Shaping a minibinder against a JAB domain-containing protein

The starting design was a helical minibinder of 67 residues, set against a JAB domain-containing protein from the DPANN group of archaea.

Target sequence: MPRRITKVTIGEEAFIMMIAGAAEVYDKETYGLLIGRRRRNDYLVQYAVPHQTTRRYTYGVQITPKHEKKLLQTINFFKGYKYMGEFHSHPNDACILSKQDRKDMIESPLGVSIVIRIDRHDSYLKWKYDEKDKCLYGSIDDSYYIEVKAYRRDDTGKRIRKLRLNCPFIKKLNNRVKRVYPGFFEKPK

Starting binder sequence: SELKKLIERKIKKQKEDFIKNGDNGKLLLAFVQLVLLIIESDDMSEEEKDKAIDKVIEEFEKIRKLR

Predicted complex (target, then binder):
């Protein structure tokens, strides 16, 4: 039996694109595609591509099965890259799959689902990972509080489980904030 | 149309960029973004979308083979 992969690694570009997409259209749910590859011990998400328009309404974007097939064929032209799943944001709402999200995952389980909570906040929070809740969290400056969780259908196809997140970029991001706002964390000596 | 001009401009830019840097990841990203832009357009009929997507696929296949 192939071993079960329980971890998602989020690359720098994917992280930036997801967070920027969520913040750009803060008052609406943002949706997008995840591109990367399955490795021996994790799902690597290298790119996140937000949907390019709000053409219909403030609610999601619908892609026909024909267009979805062509999009997947497009990705497959590049060896080593695969469609990894989808992401979406929950403005001012919990980083938890809705009933509809769960139904969608069970009925069409092509990959990983990354859910992003984004709230307006007036304070800075260092990026951290909560091992108990499997939640990556932090802030964008003192403007937005962010939570990130990843989900996948289990091997039975009947249950959804949280995956552990790894995001190497958060170390760089935390170090950048320290350089830009040194007085924010430290008292004058 | 304005969208068709934008598509052609983006293809030309990606060809130039790929010749310089050979970055398959950036080429893939640009490719997917452009296909999504076409799919999500309100300015094109389904037949126009099909033709535009097929053209984008053809052009990016040519670009990828330059390296």
């Amino acid at each position: 039996m192939p071993r079960r992969i329980t971890k998602v690694t989020i690359g720098e570009e994917a992280f930036i694109m997801m967070i920027a997409g969520a913040a750009e259209v803060y008052d609406k749910e943002t949706y997008g595609l995840l591109i990367g590859r399955r490795r021996r011990n994790d799902y690597l998400v290298q790119y996140a591509v937000p949907h390019q328009t709000t053409r219909r309404y403030t609610y999601g974007v619908q892609i026909t099965p024909k267009h979805e097939k062509k999009l997947l064929q497009t990705i497959n032209f590049f060896k080593g890259y695969k469609y990894m799943g989808e992401f979406h944001s929950h403005p001012n709402d919990a980083c938890i799959l809705s009933k509809q999200d769960r139904k969608d995952m069970i009925e069409s389980p092509l990959g990983v689902s990354i859910v992003i909570r984004i709230d307006r906040h007036d304070s800075y929070l260092k990026w951290k990972y909560d091992e108990k809740d499997k939640c990556l969290y932090g802030s964008i400056d003192d403007s937005y509080y962010i939570e990130v969780k990843a989900y996948r259908r289990d091997d039975t196809g009947k249950r959804i489980r949280k995956l552990r997140l790894n995001c190497p970029f958060i170390k760089k991001l935390n170090n950048r904030v320290k350089r830009v706002y040194p007085g924010f964390f430290e008292k004058p000596k | 149309s304005e969208l068709k001009k934008l598509i052609e401009r983006k293809i030309k830019k990606q060809k130039e960029d790929f010749i310089k840097n050979g970055d398959n990841g950036k080429l893939l990203l640009a490719f997917v973004q452009l296909v999504l832009l076409i799919i999500e357009s309100d300015d094109m009929s389904e037949e126009e979308k099909d033709k535009a997507i097929d053209k984008v696929i053809e052009e990016f296949e040519k670009i990828r083979k330059l390296r």

All structures and outcomes here came from a structural model, so they are plausible predictions that no measurement has verified.

The binder's second helix lay along a largely hydrophobic surface. Its Leu27, Leu28 and Phe31 gathered around target Phe78, while its Val32, Val35 and Leu36 covered target Leu33, Ile35, Val49 and Leu71. Farther along, binder Glu40 hydrogen-bonded to the target loop from His51 to Thr53. The third helix ran beside a target helix, where binder Asp50 and Asp54 formed salt bridges with the Lys66 and Lys70 pair. Every substitution below is in the binder.

1. Carrying Gln33→Leu/Asp42→Glu, the binder was predicted to interact with the target more weakly than the starting design did. On the second helix, Gln33 had only grazed target Met17, Val49 and Gln52, whereas leucine settled against Val49. In the following loop, Asp42 had brushed target Arg55, and glutamate found no lasting partner. An added hydrophobic contact evidently did not guarantee a gain, and neither substitution was kept.

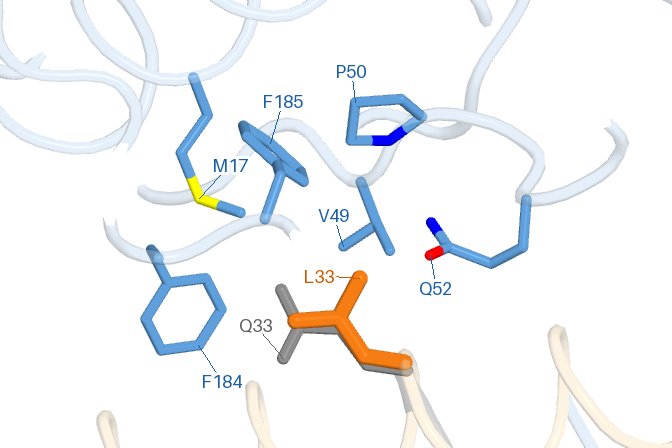
Gln33→Leu near target Met17, Val49 and Gln52, with the old side chain in gray, the new one in orange and target residues in blue. Throughout, dashed lines are the polar contacts of just the one model drawn; a bond that most other predictions lack is treated as absent in the text.

2. Variant Asn24→Ala/Leu28→Met, modelled against the target, showed a gain in affinity. Both positions lie early in the second helix. Ala24 rested on target Phe78, which asparagine had hardly reached. Leu28 had contacted target Phe78 and Tyr81, while Met28 spread across target Ile35, Tyr47, Ile75 and Tyr81. Methionine's long, flexible chain probably suited this uneven hydrophobic hollow, though the alanine may also have contributed. Binder Phe31 loosened its hold on target Thr74 and Phe78. This became the best design so far.

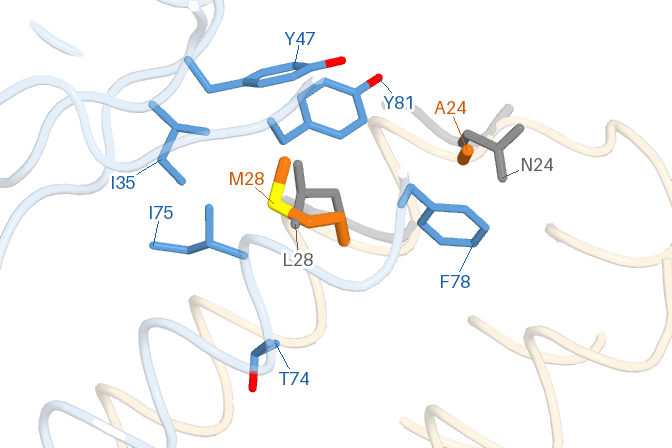
Leu28→Met and Asn24→Ala with target Ile35, Tyr47, Ile75, Phe78 and Tyr81.

3. In the presence of Gly25→Tyr/Ile53→Val, predicted binding was greatly diminished. The model could not place the binder reliably, leaving no new contacts to inspect. Gly25, on the second helix, had sat just within reach of target Tyr47 and Tyr81, where a large ring may have been hard to accommodate. Ile53, on the third helix, had lain against target His67 and Lys70, and valine offers less reach. The pair was dropped.

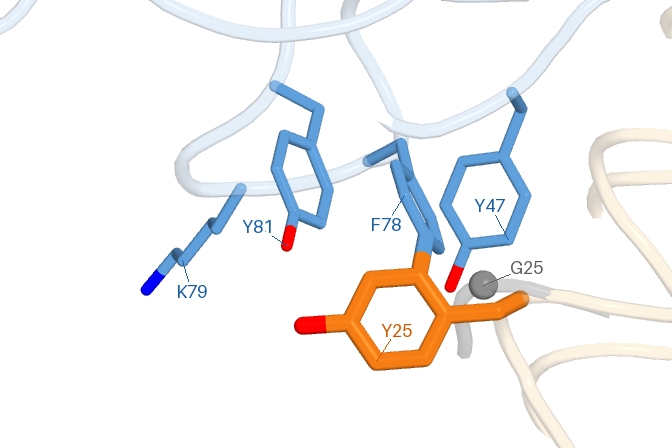
Gly25→Tyr beside target Tyr47, Phe78 and Tyr81.

4. The computed result for Leu36→Gln/Glu40→Gly was much weaker binding. Leu36 had filled a nonpolar patch formed by target Leu33, Val49 and Leu71, which glutamine gave up for a hydrogen bond to target His51. Glu40 had bonded to that histidine and the backbone of target Gln52, while glycine merely skimmed target Arg55. The new hydrogen bond probably could not repay those losses, and glycine also tends to destabilize helices. Both were discarded.

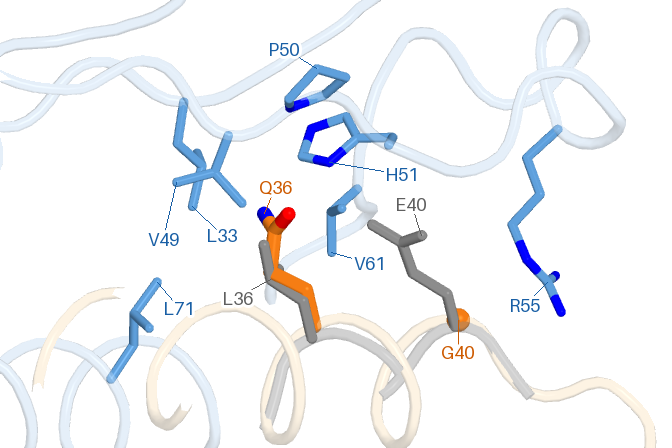
Leu36→Gln and Glu40→Gly among target Leu33, Val49, His51, Arg55 and Leu71.

5. With Phe18→Gln/Gly25→Leu/Lys26→Tyr/Glu61→Lys, the expected affinity fell sharply. No dependable complex emerged. Phe18, in the first helix, and Lys26, in the second, had made no lasting target contact, while Glu61, in the third, had leaned on target Phe77. Added bulk at position 25 was again a suspect, although losing Phe18 could also have disturbed the binder's own fold. The set was dropped.

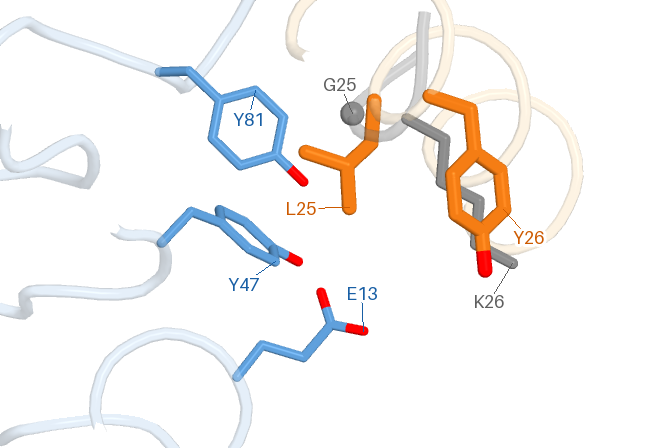
Gly25→Leu and Lys26→Tyr near target Glu13, Tyr47 and Tyr81.

6. Carrying Ala24→Glu/Met28→Asn/Phe31→Leu/Leu37→Ala, the binder formed a far weaker predicted interaction than the best design so far. All four sit on the second helix. Glu24 lost the alanine's contact with target Phe78, and Asn28 reached only that ring, abandoning the hollow methionine had filled. Leu31 met target Thr74 more firmly than phenylalanine had, and Ala37 still touched target Gln52. A short polar residue at 28 seemed the likeliest cause, though it was not tested alone. None was retained.

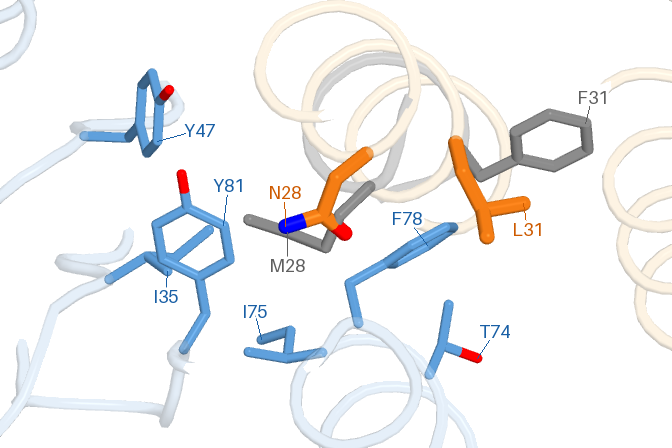
Met28→Asn and Phe31→Leu with target Ile35, Tyr47, Thr74, Ile75, Phe78 and Tyr81.

7. Variant Phe31→Ala/Val35→Ile/Asp42→Lys/Arg64→Leu gave a computed gain in affinity. Ala31, like the phenylalanine before it, only grazed target Thr74. Binder Ile35, a carbon larger than valine, kept target Leu71 and added Thr74. Lys42 reached target Val61 from the loop, where aspartate had been idle. On the third helix, Leu64 gave up arginine's hydrogen bond to the backbone of target Phe77 but stayed against Phe77 and Phe78. Binder Met28 also picked up Phe78 as Ala24 let go of it. Closer hydrophobic fit may explain the gain, but the credit could not be divided. All four were carried forward.

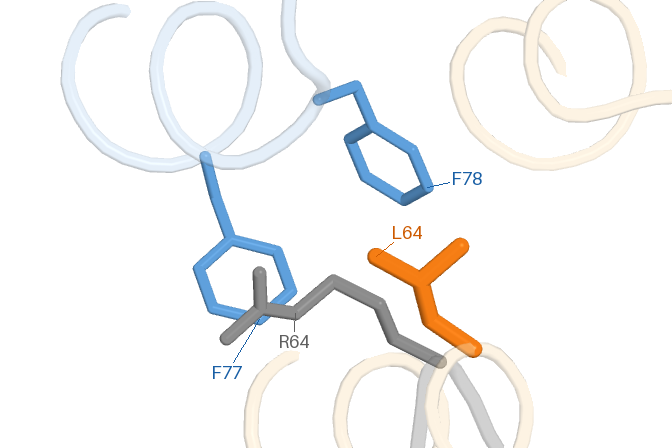
Arg64→Leu beside target Phe77 and Phe78.

8. In the presence of Val32→Lys/Gln33→Ser, modelled binding appeared severely diminished. The binder's position became uncertain. Val32 had occupied the middle of the hydrophobic surface, among target Ile35, Val49, Leu71 and Ile75, whereas Gln33 had been peripheral. Lysine would put a long, charged side chain in a snug nonpolar site, which made it the more probable cause. Neither was kept.

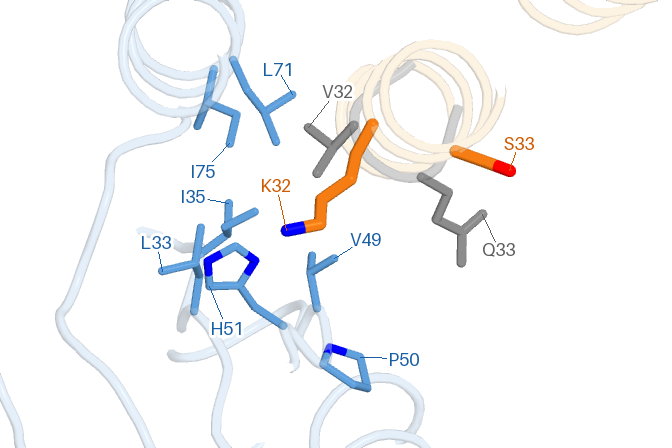
Val32→Lys and Gln33→Ser with target Ile35, Val49, Leu71 and Ile75.

9. Much weaker binding was computed for Gly25→Phe/Val32→Ile/Asp50→Lys/Ile53→Gln. Again there was no trustworthy arrangement to examine. Asp50 had formed a salt bridge with target Lys66 and a hydrogen bond with target His67, so lysine there might have been repelled. Position 25 gained a ring, position 32 grew, and the nonpolar Ile53 facing target His67 and Lys70 turned polar. With so many candidates, the trial said little about isoleucine at 32 itself. The set was discarded.

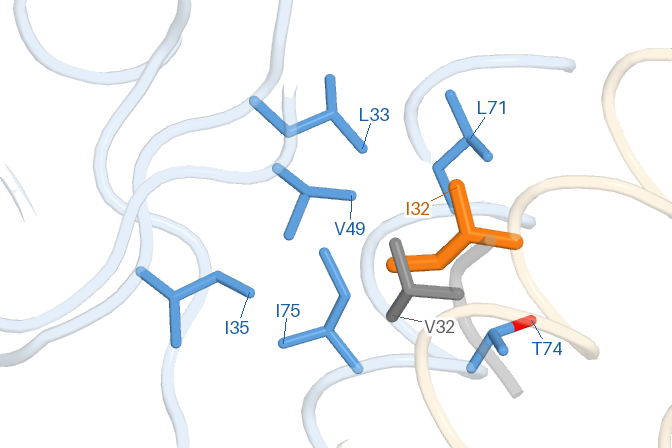
Val32→Ile among target Leu33, Ile35, Val49, Leu71 and Ile75.

10. With Glu46→Leu/Glu61→Gln, the predicted affinity rose. Both lie on the third helix. Glu46 had by now only a faint contact with target Thr64 and His67, and leucine sat firmly against Thr64. Gln61 preserved the contact with target Phe77 without the charge. Meanwhile, binder Asp50 exchanged its hydrogen bond to target His67 for a salt bridge with Lys70. Removing charges that lacked a strong partner may have made these positions easier to bury. This became the best design so far.

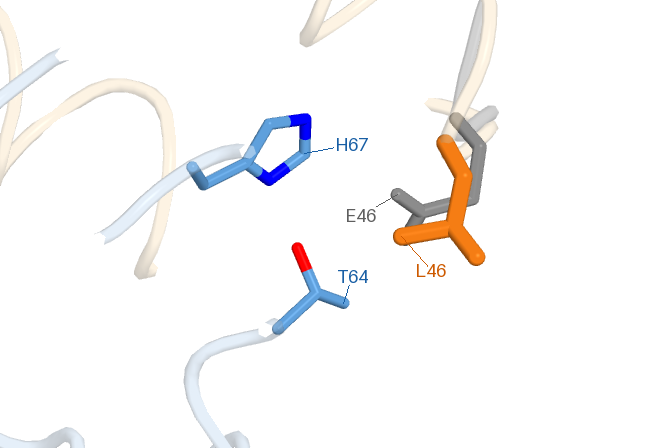
Glu46→Leu next to target Thr64 and His67.

11. Carrying Gly25→Tyr/Leu64→Ile, the binder was predicted to hold the target far more weakly than the best design so far. Ile64 touched target Phe77 as well as Phe78, and Tyr25 lay against target Tyr47 and Tyr81, which glycine had scarcely reached. However, binder Met28 lost target Tyr47, and binder Val32 lost target Ile35. The ring may have propped the second helix away from the surface, which would fit the earlier losses involving larger residues at 25. The pair was dropped.

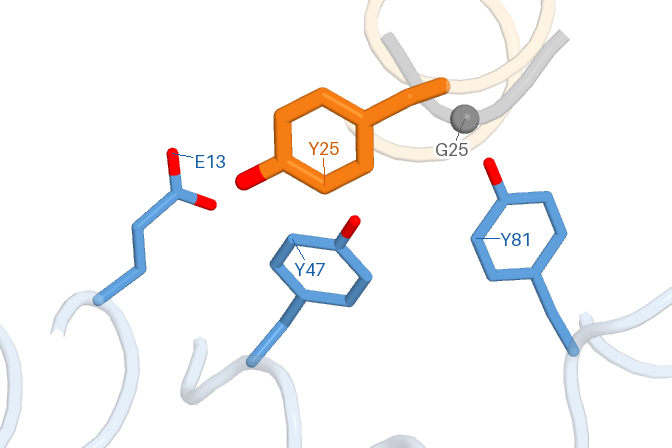
Gly25→Tyr with target Glu13, Tyr47 and Tyr81.

12. Variant Glu16→Lys/Met44→Leu showed essentially no change in computed affinity. Position 16 is in the first helix, and position 44 is in the loop between the second and third. Neither engaged the target steadily before or after, which probably explains why even a charge reversal mattered so little. The best design so far stood.

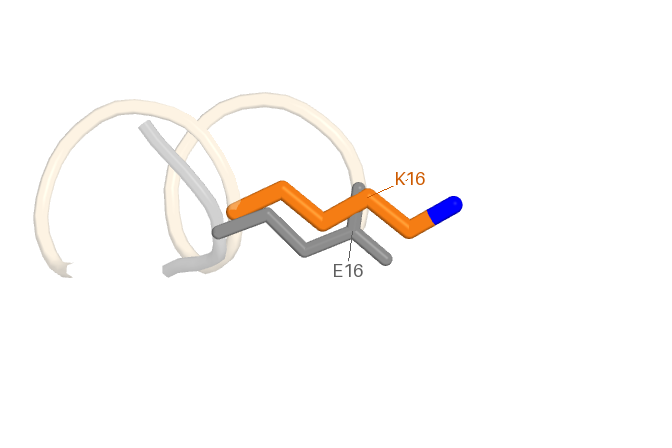
Glu16→Lys, with no target residue close enough to be drawn.

13. In the presence of Ala31→Asn/Leu46→Asn, binding appeared diminished in the model. Asn31 made a hydrogen bond to target Thr74 and touched target Phe78, more than alanine had done. Asn46 left target Thr64 for His67, with a backbone hydrogen bond, and binder Leu36 lost target His51. The contacts alone did not explain the decline, though stripping water from the amides may have cost more than the new bonds returned. Neither was retained.

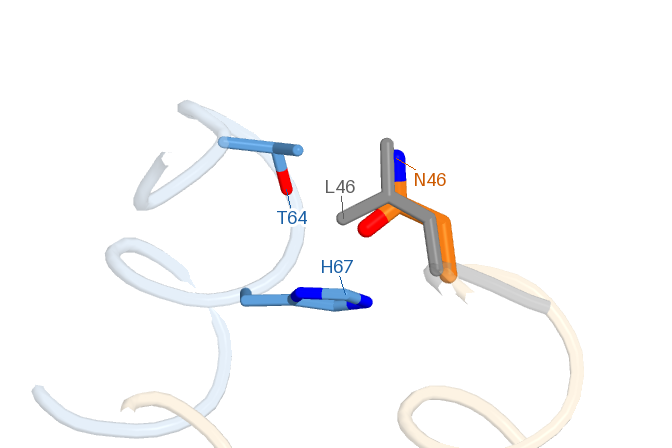
Leu46→Asn beside target Thr64 and His67.

14. Computed binding for Gln14→Glu/Leu64→Lys was about the same. Position 14, in the first helix, remained clear of the target. Leu64 had rested on target Phe78, and lysine lay across both Phe77 and Phe78, presumably using its hydrocarbon stem. Binder Asp50 traded target Lys70 back for His67. This tolerance suggested that leucine was not essential at 64, but the best design so far was unchanged.

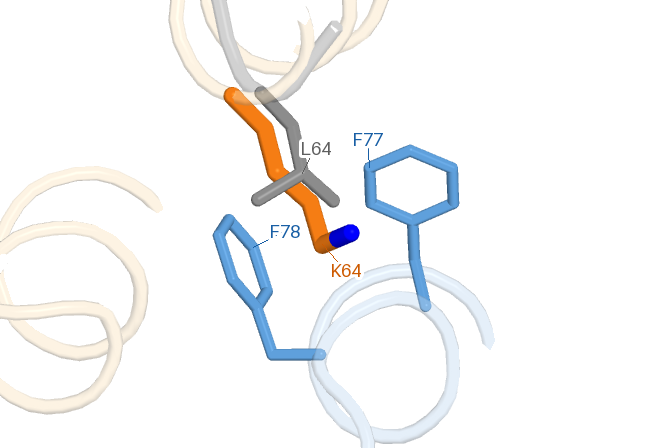
Leu64→Lys beside target Phe77 and Phe78.

15. With Leu27→Thr/Met28→Phe/Leu36→Val/Glu40→Arg, the modelled affinity fell steeply. No convincing bound structure resulted after these changes along the second helix. Threonine and valine shortened side chains that had covered target Phe78 and the patch around target Val49, respectively. A rigid ring replaced the adaptable Met28, and arginine removed the carboxylate that had bonded to the backbone of target Gln52. Any of these could have contributed, and none was kept.

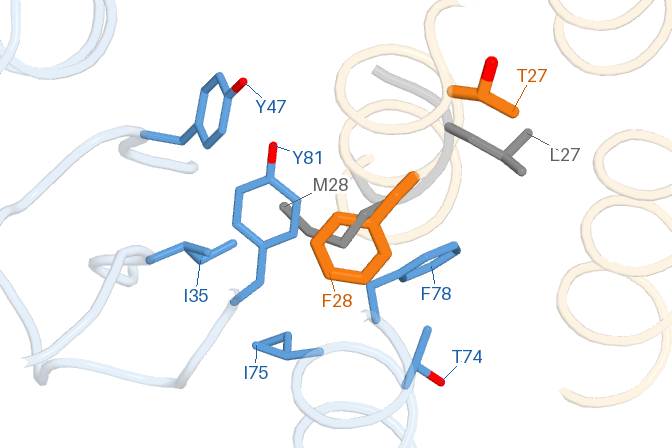
Met28→Phe and Leu27→Thr with target Ile35, Tyr47, Ile75, Phe78 and Tyr81.

The best design overall came from trial 10 and combined Asn24→Ala/Leu28→Met/Phe31→Ala/Val35→Ile/Asp42→Lys/Glu46→Leu/Glu61→Gln/Arg64→Leu. It was predicted to bind far better than the start, with a confidently modelled interface.

Final binder sequence: SELKKLIERKIKKQKEDFIKNGDAGKLMLAAVQLILLIIESKDMSLEEKDKAIDKVIEEFQKILKLR

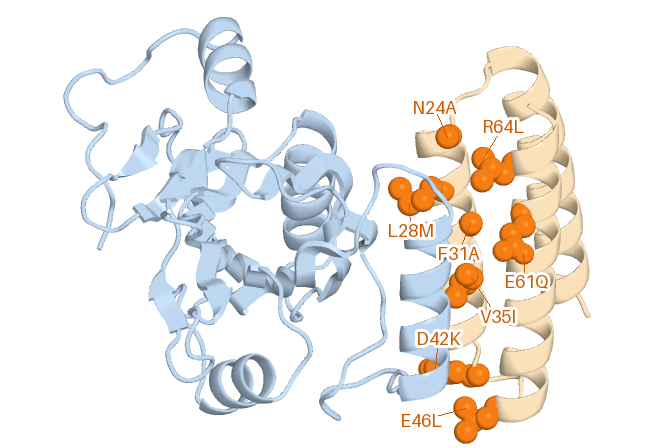
The whole final complex, with the target in pale blue, the binder in pale orange and side chains that differ from the start as orange spheres.

For this target, the predictions favored a hydrophobic stripe on the binder's second helix. That meant a flexible methionine at 28 for the hollow around target Tyr47, Ile75 and Tyr81, a compact valine at 32, and aliphatic residues at 27, 35, 36 and 39. Alanine sufficed at 31. At the end of the stripe, binder Glu40 supplied a hydrogen bond to the backbone of target Gln52.

On the third helix, the favored design placed acids at 50 and 54 opposite target Lys66 and Lys70, leucine at 46 against target Thr64, and isoleucine at 53 against target His67 and Lys70. Binder Ile57, Gln61 and Leu64 covered target Phe77 and Phe78, with lysine also tolerated at 64.

The predictions argued against anything bulky in place of binder Gly25, polar or charged residues at 28, 32 or 36, and trading nonpolar contact for hydrogen bonds. Since substitutions always came in groups, these preferences remain inferences, best supported where a pattern recurred, as at position 25.